# Side-chain replacements in a nanobody directed at an actinomycete FMN-binding protein

The starting design was a 118-residue nanobody (VHH) modelled against a pyridoxamine 5'-phosphate oxidase-related FMN-binding protein from Actinomycetes.

Target sequence: MSALPKELRDLIESGPIAHLSTTNANGSPQVSAIWIGLDGDDVVSGHLGWRTKLRNIERDPRVVLSFDAPRRPGVFLAEHAVLRCHATLEHTGRAWDLLDRLAKVYLGPEQTFPAPRAEGWIARYRVDRVGGVGPWTA

Starting nanobody sequence: QVQLVESGGGLVQAGGSLRLSCAASGFTSLIMLMAWFRRAPGKEREFVAAILVVLEFSFYTDSVKGRFTISRDHAKNTVSLQMNSLRPEDTAVYYCATILLGSDYYYWGQGTRVTVSA

Modelled complex:
């Protein structure tokens, strides 16, 4: 499953707020909101701090991303994506560059990420299964 | 019309604390980011702190980390900046700023002056 459907790629690049589900050390769920982008067929997110979600990924890379499409009149269930992923982490200064690229999507094309440059982490999500409600499901 | 109104500035001795507040009104779309910037005399406006509102993710310029805390009251659309362990170099006019969904520019408040005496 190497290529994401075009409609899903368009949604990811439209700037949806994504919810990342990870597993805590005691097995309980942890959910947080993140910005997402694409790098080829991988979903990516940038982080400037080493926080619980990254520790959880390091311990257990099985994660879920969920995000909504815009509401459409007459549709009972809002279209949304649910991606079952295997996550990997890279400590890199390019994390800031990813956040700056995403700032142009989420904050506006004239914007830069306002925090100073720093090293951080890129989380890379290999998509193993696509679910939800929408044209990206078969 | 988008309006941002800062309050809480004043004179304080080094080592002291102040709490700035910013009330946002008149917005017509989702607030994506709320931030504080500051301008010291003779200098350009510089970033201090921001919160990505939906993500509730806060970040700071290096010189204020550990001393300043940004927070947001979702019910009132108010952002605050708790400033502890103030130093004379924190002296500046502090501006509240915001970006709304669909806009491509900051909306700015009028500023509130903070003076930290030695």

Residues are numbered sequentially along each chain, without an antibody numbering scheme. In the starting model, CDR2 covered a hydrophobic patch on the target, with binder Leu52 on Trp35, binder Val54 on Ile17, and binder Leu55 across Ile17, Ala33, Ile34 and Trp35. Binder Phe47 (framework) and Phe59 (CDR2) lay along the target loop from Phe113 to Pro116. Binder Leu33 (CDR1) and Ile99 (CDR3) met target Leu107 at the end of a helix, and binder Asp104 (CDR3) sat against the target loop that follows, Gly108 to Gln111.

Each candidate was built on, and compared with, the best design up to that point, termed the reference. All structures and binding effects were computed, and would need confirmation by experiment.

## 1. Met32Gln

Introduced into the reference, Met32Gln produced a predicted loss in binding. Binder Met32 in CDR1 had only grazed target Tyr106 and Leu107, and the glutamine variant could not be placed reliably on the target. A polar amide may have suited these largely hydrophobic neighbours less well than a thioether.

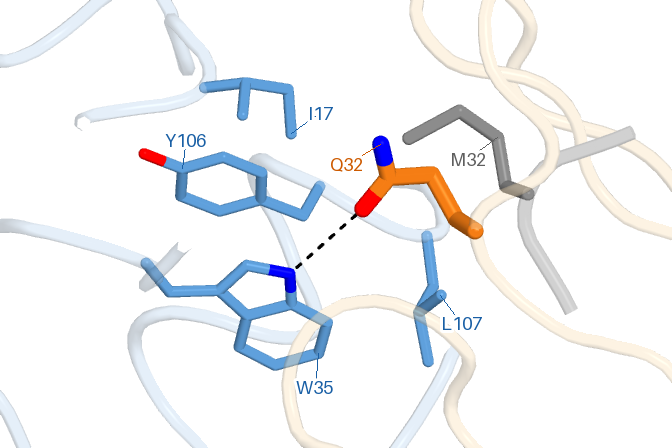
Met32Gln near target Ile17, Trp35, Tyr106 and Leu107, with the old side chain in gray, the new one in orange and target residues in blue. Throughout, dashed lines are the polar contacts of just the one model drawn; some don't hold up in repeat predictions, and the text doesn't count them.

## 2. Leu33Trp/Asp104His/Tyr106Glu

With Leu33Trp/Asp104His/Tyr106Glu, interaction with the target was predicted to be disfavoured. Binder Leu33 had rested on target Leu107, binder Asp104 had hydrogen-bonded to the backbone of target Glu110, and binder Tyr106 had brushed target Gln111 and Pro114. No dependable pose emerged, and the effects of added bulk and rearranged charge could not be separated.

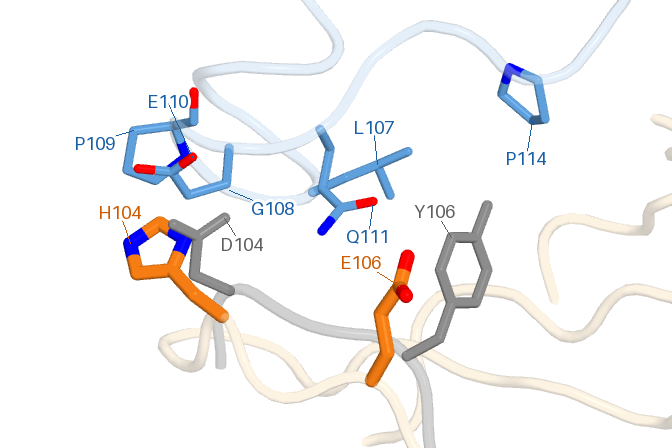
Asp104His and Tyr106Glu, overlaid on the reference pose, beside target Leu107 to Gln111 and Pro114.

## 3. Leu55Ile/Ile99Arg/Asp104Tyr

Given Leu55Ile/Ile99Arg/Asp104Tyr, the candidate was expected to fall short of the reference in binding. It reshaped the side chain on the target's Trp35 patch, put a charge where isoleucine had met target Leu107 and Gln111, and removed the carboxylate bonded to the backbone of target Glu110. Any of these could have contributed, as the new binding geometry was uncertain.

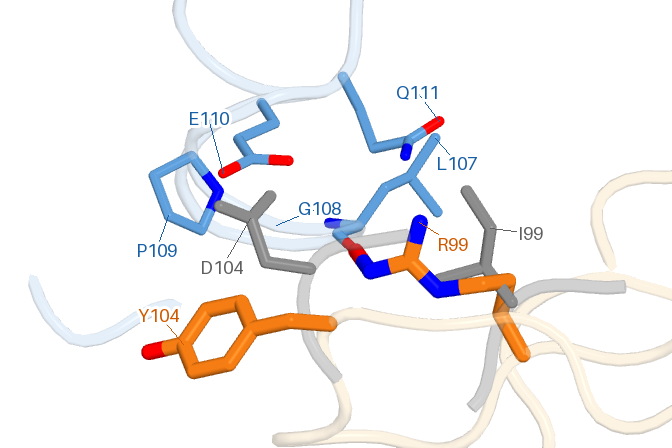
Asp104Tyr and Ile99Arg with target Leu107 to Gln111.

## 4. Ser58Thr/Ile99Leu/Ser103Ala

The computed comparison of Ser58Thr/Ile99Leu/Ser103Ala with the reference was negative for binding. Of the three binder residues, only Ile99 had been well packed, against target Leu107 and Gln111. Binder Ser58 had made no persistent contact, and Ser103 only a marginal one. Side-chain shape at binder position 99 may have mattered, but there was no trustworthy pose to support this.

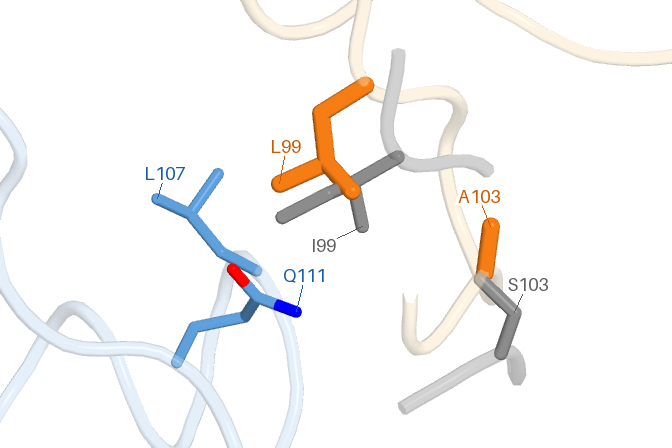
Ile99Leu and Ser103Ala near target Leu107 and Gln111.

## 5. Phe59Tyr

Applied to the reference, Phe59Tyr disfavoured predicted binding. The ring of binder Phe59 had lain against target Phe113, Pro114 and Ala115, whereas the tyrosine variant found no well-defined placement. These nonpolar side chains offer a hydroxyl no hydrogen-bonding partner, so burying one among them was plausibly costly.

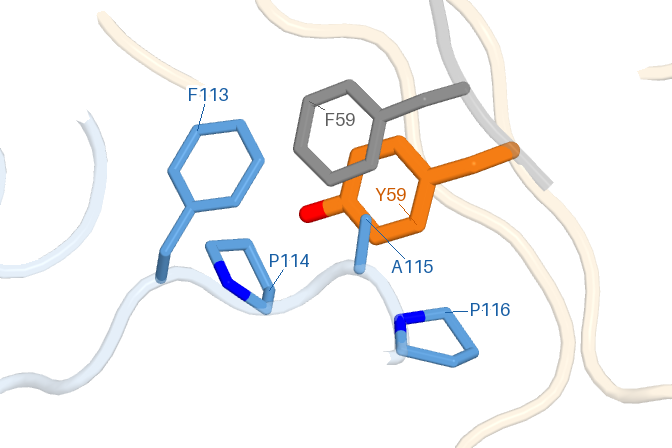
Phe59Tyr beside target Phe113 to Pro116.

## 6. Val54Trp/Phe59Tyr/Ser103Asn

Introducing Val54Trp/Phe59Tyr/Ser103Asn led to a loss in modelled binding. Binder Val54 had contacted target Ile17, and binder Ser103 had skimmed target Leu107 and Gly108. The new contacts could not be established. Since Phe59Tyr had been unfavourable alone, the result said little about the other two replacements, except that they did not rescue it.

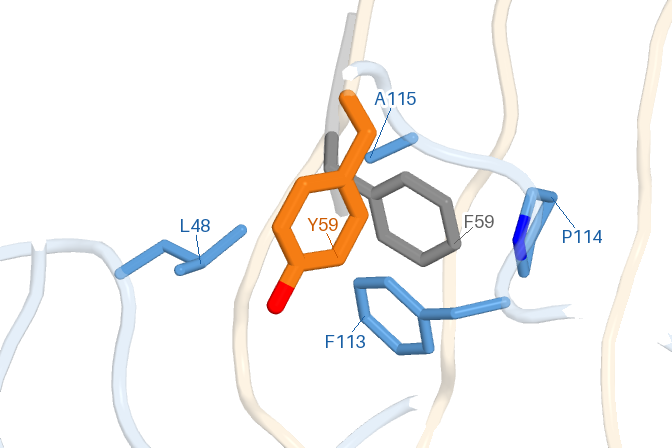
Phe59Tyr with target Leu48, Phe113, Pro114 and Ala115.

## 7. Ile99Val/Asp104Glu/Tyr106Asn

Under Ile99Val/Asp104Glu/Tyr106Asn, the predicted interaction was strongly disfavoured, and no reliable complex was obtained. Valine offered less surface to target Leu107, glutamate lengthened the side chain that had bonded to the backbone of target Glu110, and asparagine replaced a peripheral ring. The first two changes preserve chemical character, which hinted that CDR3 needed an exact fit, although none of the three was tested alone.

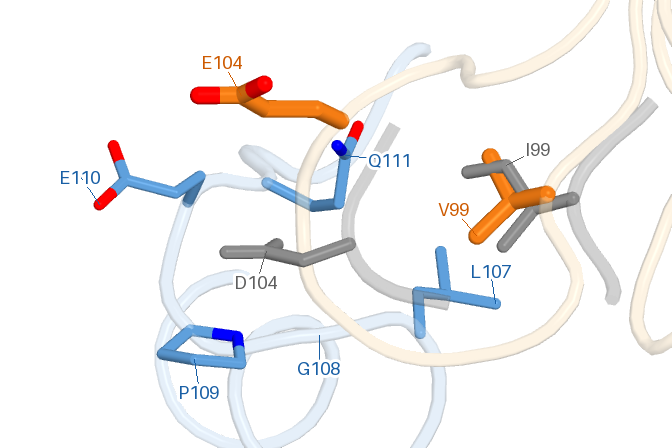
Asp104Glu and Ile99Val, overlaid on the reference pose, with target Leu107 to Gln111.

## 8. Leu55Phe

With Leu55Phe, the candidate was expected to bind less well than the reference. Binder Leu55 had fitted among target Ile17, Ala33, Ile34 and Trp35. The variant's pose was unresolved, but a larger, rigid ring may have fitted this patch poorly despite being hydrophobic. The starting design remained the reference.

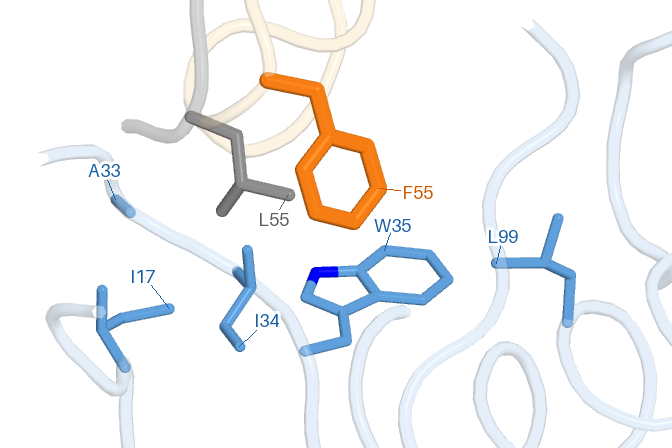
Leu55Phe near target Ile17, Ala33, Ile34 and Trp35.

## 9. Tyr105Arg

The computed outcome for Tyr105Arg was positive for binding, and this candidate became the reference. Tyrosine and arginine at this CDR3 position both made only glancing contact with target Gln111, so the contacts did not explain the gain. One possibility was that the positive charge eased repulsion between binder Asp104 and nearby target Glu110.

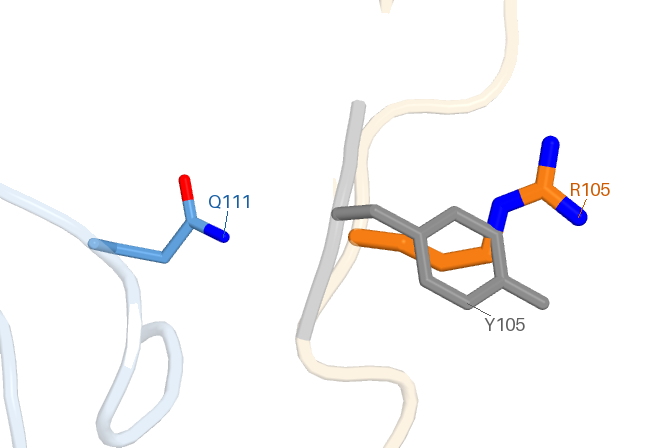
Tyr105Arg beside target Gln111.

## 10. Leu52Phe/Gly102Arg/Arg105Tyr

Applied to the reference, Leu52Phe/Gly102Arg/Arg105Tyr favoured predicted binding, and all three replacements were carried forward. Binder Phe52 kept the contact with target Trp35 and also reached target Phe113 and Pro114. Where binder Gly102 had made no lasting contact, arginine hydrogen-bonded to the backbone of target Ser14 and Gly15, lay against target Tyr106 and formed a main-chain hydrogen bond with it. Binder position 105 stayed at the margin of target Gln111.

Elsewhere, binder Met32 settled onto target Ile17, Trp35 and Leu107, while binder Leu33 left target Leu107. The new hydrogen bonds were a plausible source of the gain, but their contribution was not isolated.

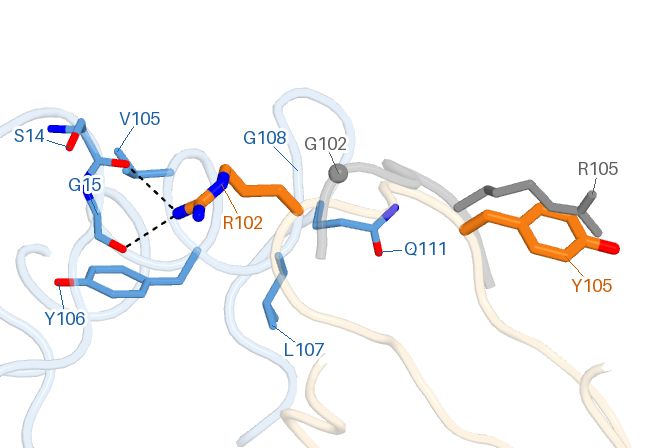
Gly102Arg and Arg105Tyr with target Ser14, Gly15, Val105 to Gly108 and Gln111.

## 11. Phe52Leu/Phe57Val/Tyr105Arg

Introduced together, Phe52Leu/Phe57Val/Tyr105Arg produced a predicted gain in binding and gave the new reference. Binder Leu52 retained target Trp35 and Phe113 but no longer reached Pro114. Binder Phe57 had leaned on target Leu48, whereas valine only brushed target Arg51. This reduced packing did not account for the improvement. Restoring binder Arg105 may have helped, as it had alone in candidate 9, but its share here was unknown.

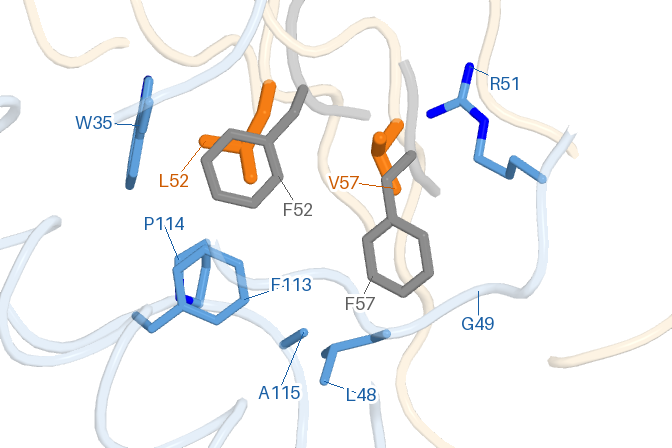
Phe52Leu and Phe57Val near target Trp35, Leu48, Arg51, Phe113 and Pro114.

## 12. Met32Gln

With Met32Gln in this background, the modelled interaction was disfavoured. Binder Met32 had been nestled against target Trp35, Tyr106 and Leu107. Glutamine kept the contact with target Leu107 and hydrogen-bonded to Trp35, but gave up packing on both aromatic residues. The hydrogen bond apparently did not repay that loss, consistent with the preference for methionine in candidate 1.

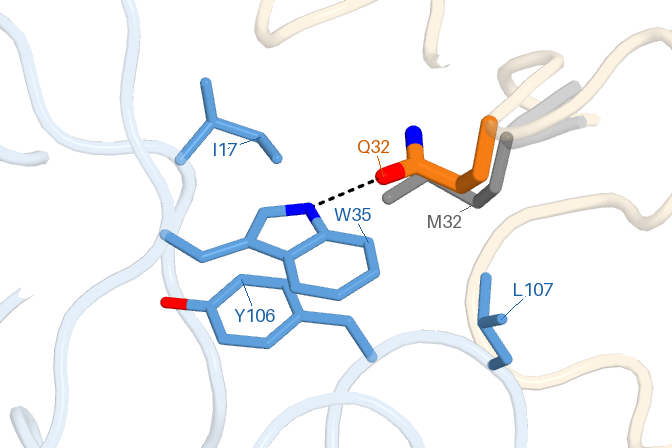
Met32Gln among target Ile17, Trp35, Tyr106 and Leu107.

## 13. Asp104Leu

Given Asp104Leu, the candidate was expected to fall far short of the reference in binding. Binder Asp104 had fitted against target Gly108, Pro109 and Glu110. Its side chain had hydrogen-bonded to the target's Glu110 backbone and to Gln111, and its main chain to target Leu107 and Gln111. Leucine, similarly branched but nonpolar, yielded no credible pose. This single replacement suggested that the carboxylate's hydrogen bonds outweighed any repulsion from target Glu110.

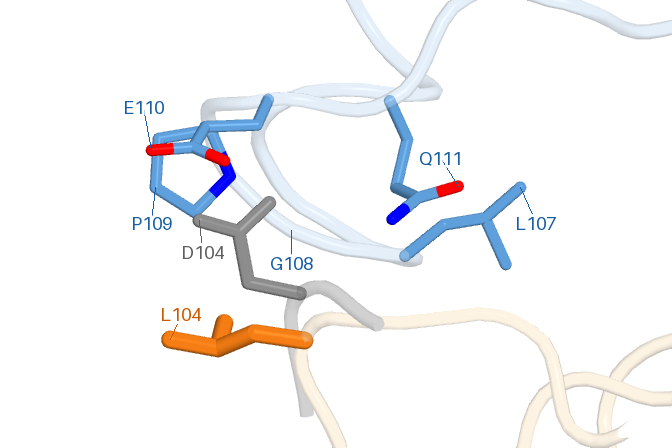
Asp104Leu beside target Leu107 to Gln111.

## 14. Leu55Arg/Glu56Leu/Val57Tyr

Computed against the reference, Leu55Arg/Glu56Leu/Val57Tyr was strongly negative for binding. Binder Leu55 had covered target Ile34 and Trp35 while its backbone bonded to target Arg51, which binder Glu56 and Val57 had scarcely contacted. The candidate could not be positioned with confidence. Placing arginine on a hydrophobic patch near target Arg51, while removing an adjacent acid, was a possible cause.

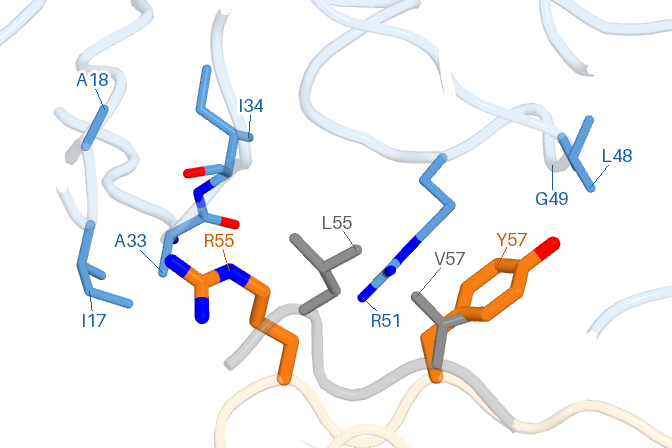
Leu55Arg and Val57Tyr, overlaid on the reference pose, near target Ile17, Ala33, Ile34, Leu48 and Arg51.

## 15. Leu33His

Applied to the reference, Leu33His was predicted to disfavour binding. Both leucine and histidine rested on target Pro114, and binder Leu30 gained a contact with target Ile17, so no lost contact explained the result. The more polar imidazole may have been a poorer partner for the proline ring.

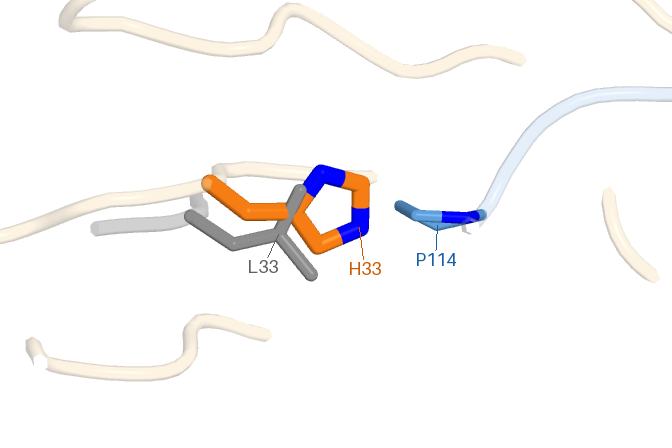
Leu33His against target Pro114.

## 16. Glu56Tyr/Phe59Val/Asp104Phe

Introduced into the reference, Glu56Tyr/Phe59Val/Asp104Phe produced a loss in computed binding. Binder Tyr56 formed a hydrogen bond from its backbone to target Arg51, and binder Val59 touched target Pro114 and Ala115 but lost Phe113. Binder Phe104 lay on target Leu107 to Pro109, keeping only the backbone bond to target Gln111 from the aspartate's hydrogen bonds.

Binder Phe47 and Val54 gained contacts with target Pro114 and Trp35, respectively. However, binder Met32 withdrew from target Trp35 and Leu107, and binder Arg102 lost its main-chain bond to target Tyr106. The added packing seemed insufficient to offset these losses.

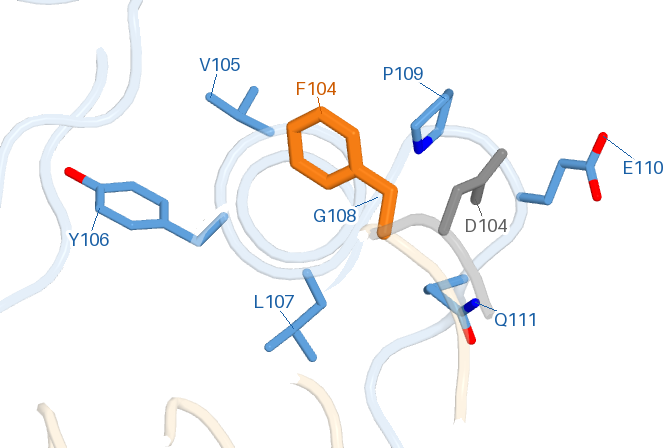
Asp104Phe with target Val105 to Gln111.

## 17. Arg102Gln

Under Arg102Gln, the predicted interaction was essentially unaffected, and the reference kept its arginine. Glutamine preserved the hydrogen bonds to the backbone of target Ser14 and Tyr106, exchanged the bond to target Gly15 for one to the target Val105 backbone, and leaned on target Tyr106. Binder Phe47 and Leu55 also picked up target Pro114 and Ala33, respectively. Hydrogen-bond donation therefore appeared to matter more here than positive charge.

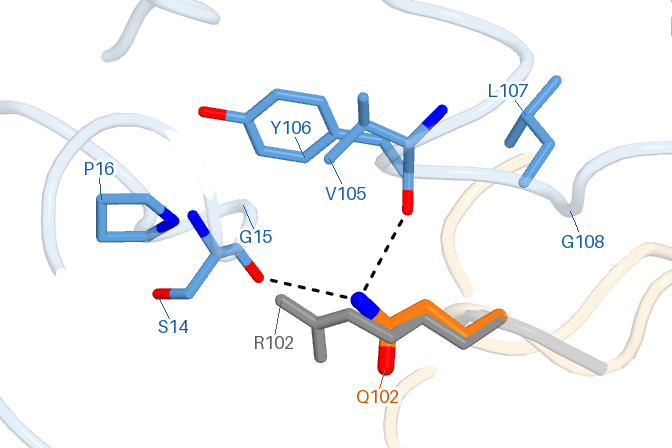
Arg102Gln near target Ser14 to Pro16 and Val105 to Gly108.

## 18. Arg102Ile/Ser103Met/Tyr106His

Given Arg102Ile/Ser103Met/Tyr106His, the candidate was expected to bind much less well than the reference. Isoleucine could not supply the side-chain hydrogen bonds that binder Arg102 had made to target Ser14 and Gly15. Binder Ser103 had paired its backbone with that of target Leu107, while binder Tyr106 had only grazed target Gln111. Disruption of the CDR3 hydrogen bonds was a reasonable inference, though no secure pose was available to check it.

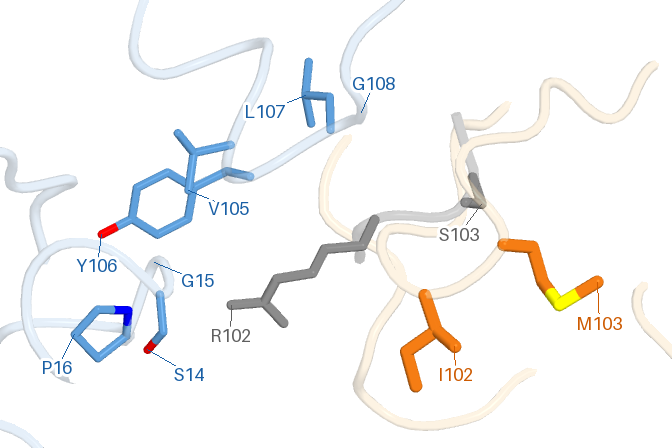
Arg102Ile and Ser103Met, overlaid on the reference pose, with target Ser14 to Pro16 and Val105 to Gly108.

## The best design and the target's preferences

Candidate 11 ranked highest overall and differed from the start by Phe57Val/Gly102Arg/Tyr105Arg. Its predicted binding was far better than that of the starting design, and its interface was modelled with moderate confidence.

Final nanobody sequence: QVQLVESGGGLVQAGGSLRLSCAASGFTSLIMLMAWFRRAPGKEREFVAAILVVLEVSFYTDSVKGRFTISRDHAKNTVSLQMNSLRPEDTAVYYCATILLRSDRYYWGQGTRVTVSA

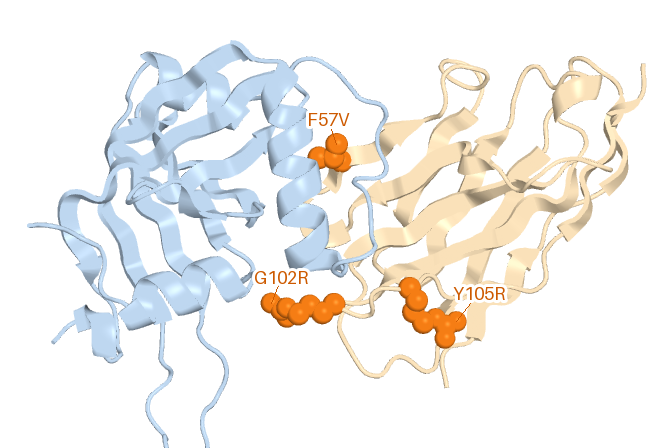
The whole final complex, with the target in pale blue, the binder in pale orange and the side chains that differ from the start as orange spheres.

The predictions favoured a CDR3 that hydrogen-bonded to the target backbone where the helix ending at Leu107 turns into a loop. Aspartate at binder position 104 had the clearest support, as every candidate that replaced it fared worse. Binder position 102 suited a long hydrogen-bond donor, either arginine or glutamine, with binder Ser103 continuing the backbone pairing. Arginine was preferred to tyrosine at binder position 105 despite making little contact.

Elsewhere, the predictions favoured nonpolar side chains of closely matched size. Binder Met32, Leu52, Val54 and Leu55 covered the patch around target Trp35, binder Leu33 and Phe59 met target Phe113 to Ala115, and binder Ile99 rested on target Leu107. Single replacements argued against added polarity at binder positions 32, 33 and 59, phenylalanine at 55 and leucine at 104. Changing binder Ile99, or placing a charge at binder position 55 or a nonpolar residue at 102, also appeared best avoided, although that evidence came only from combined replacements.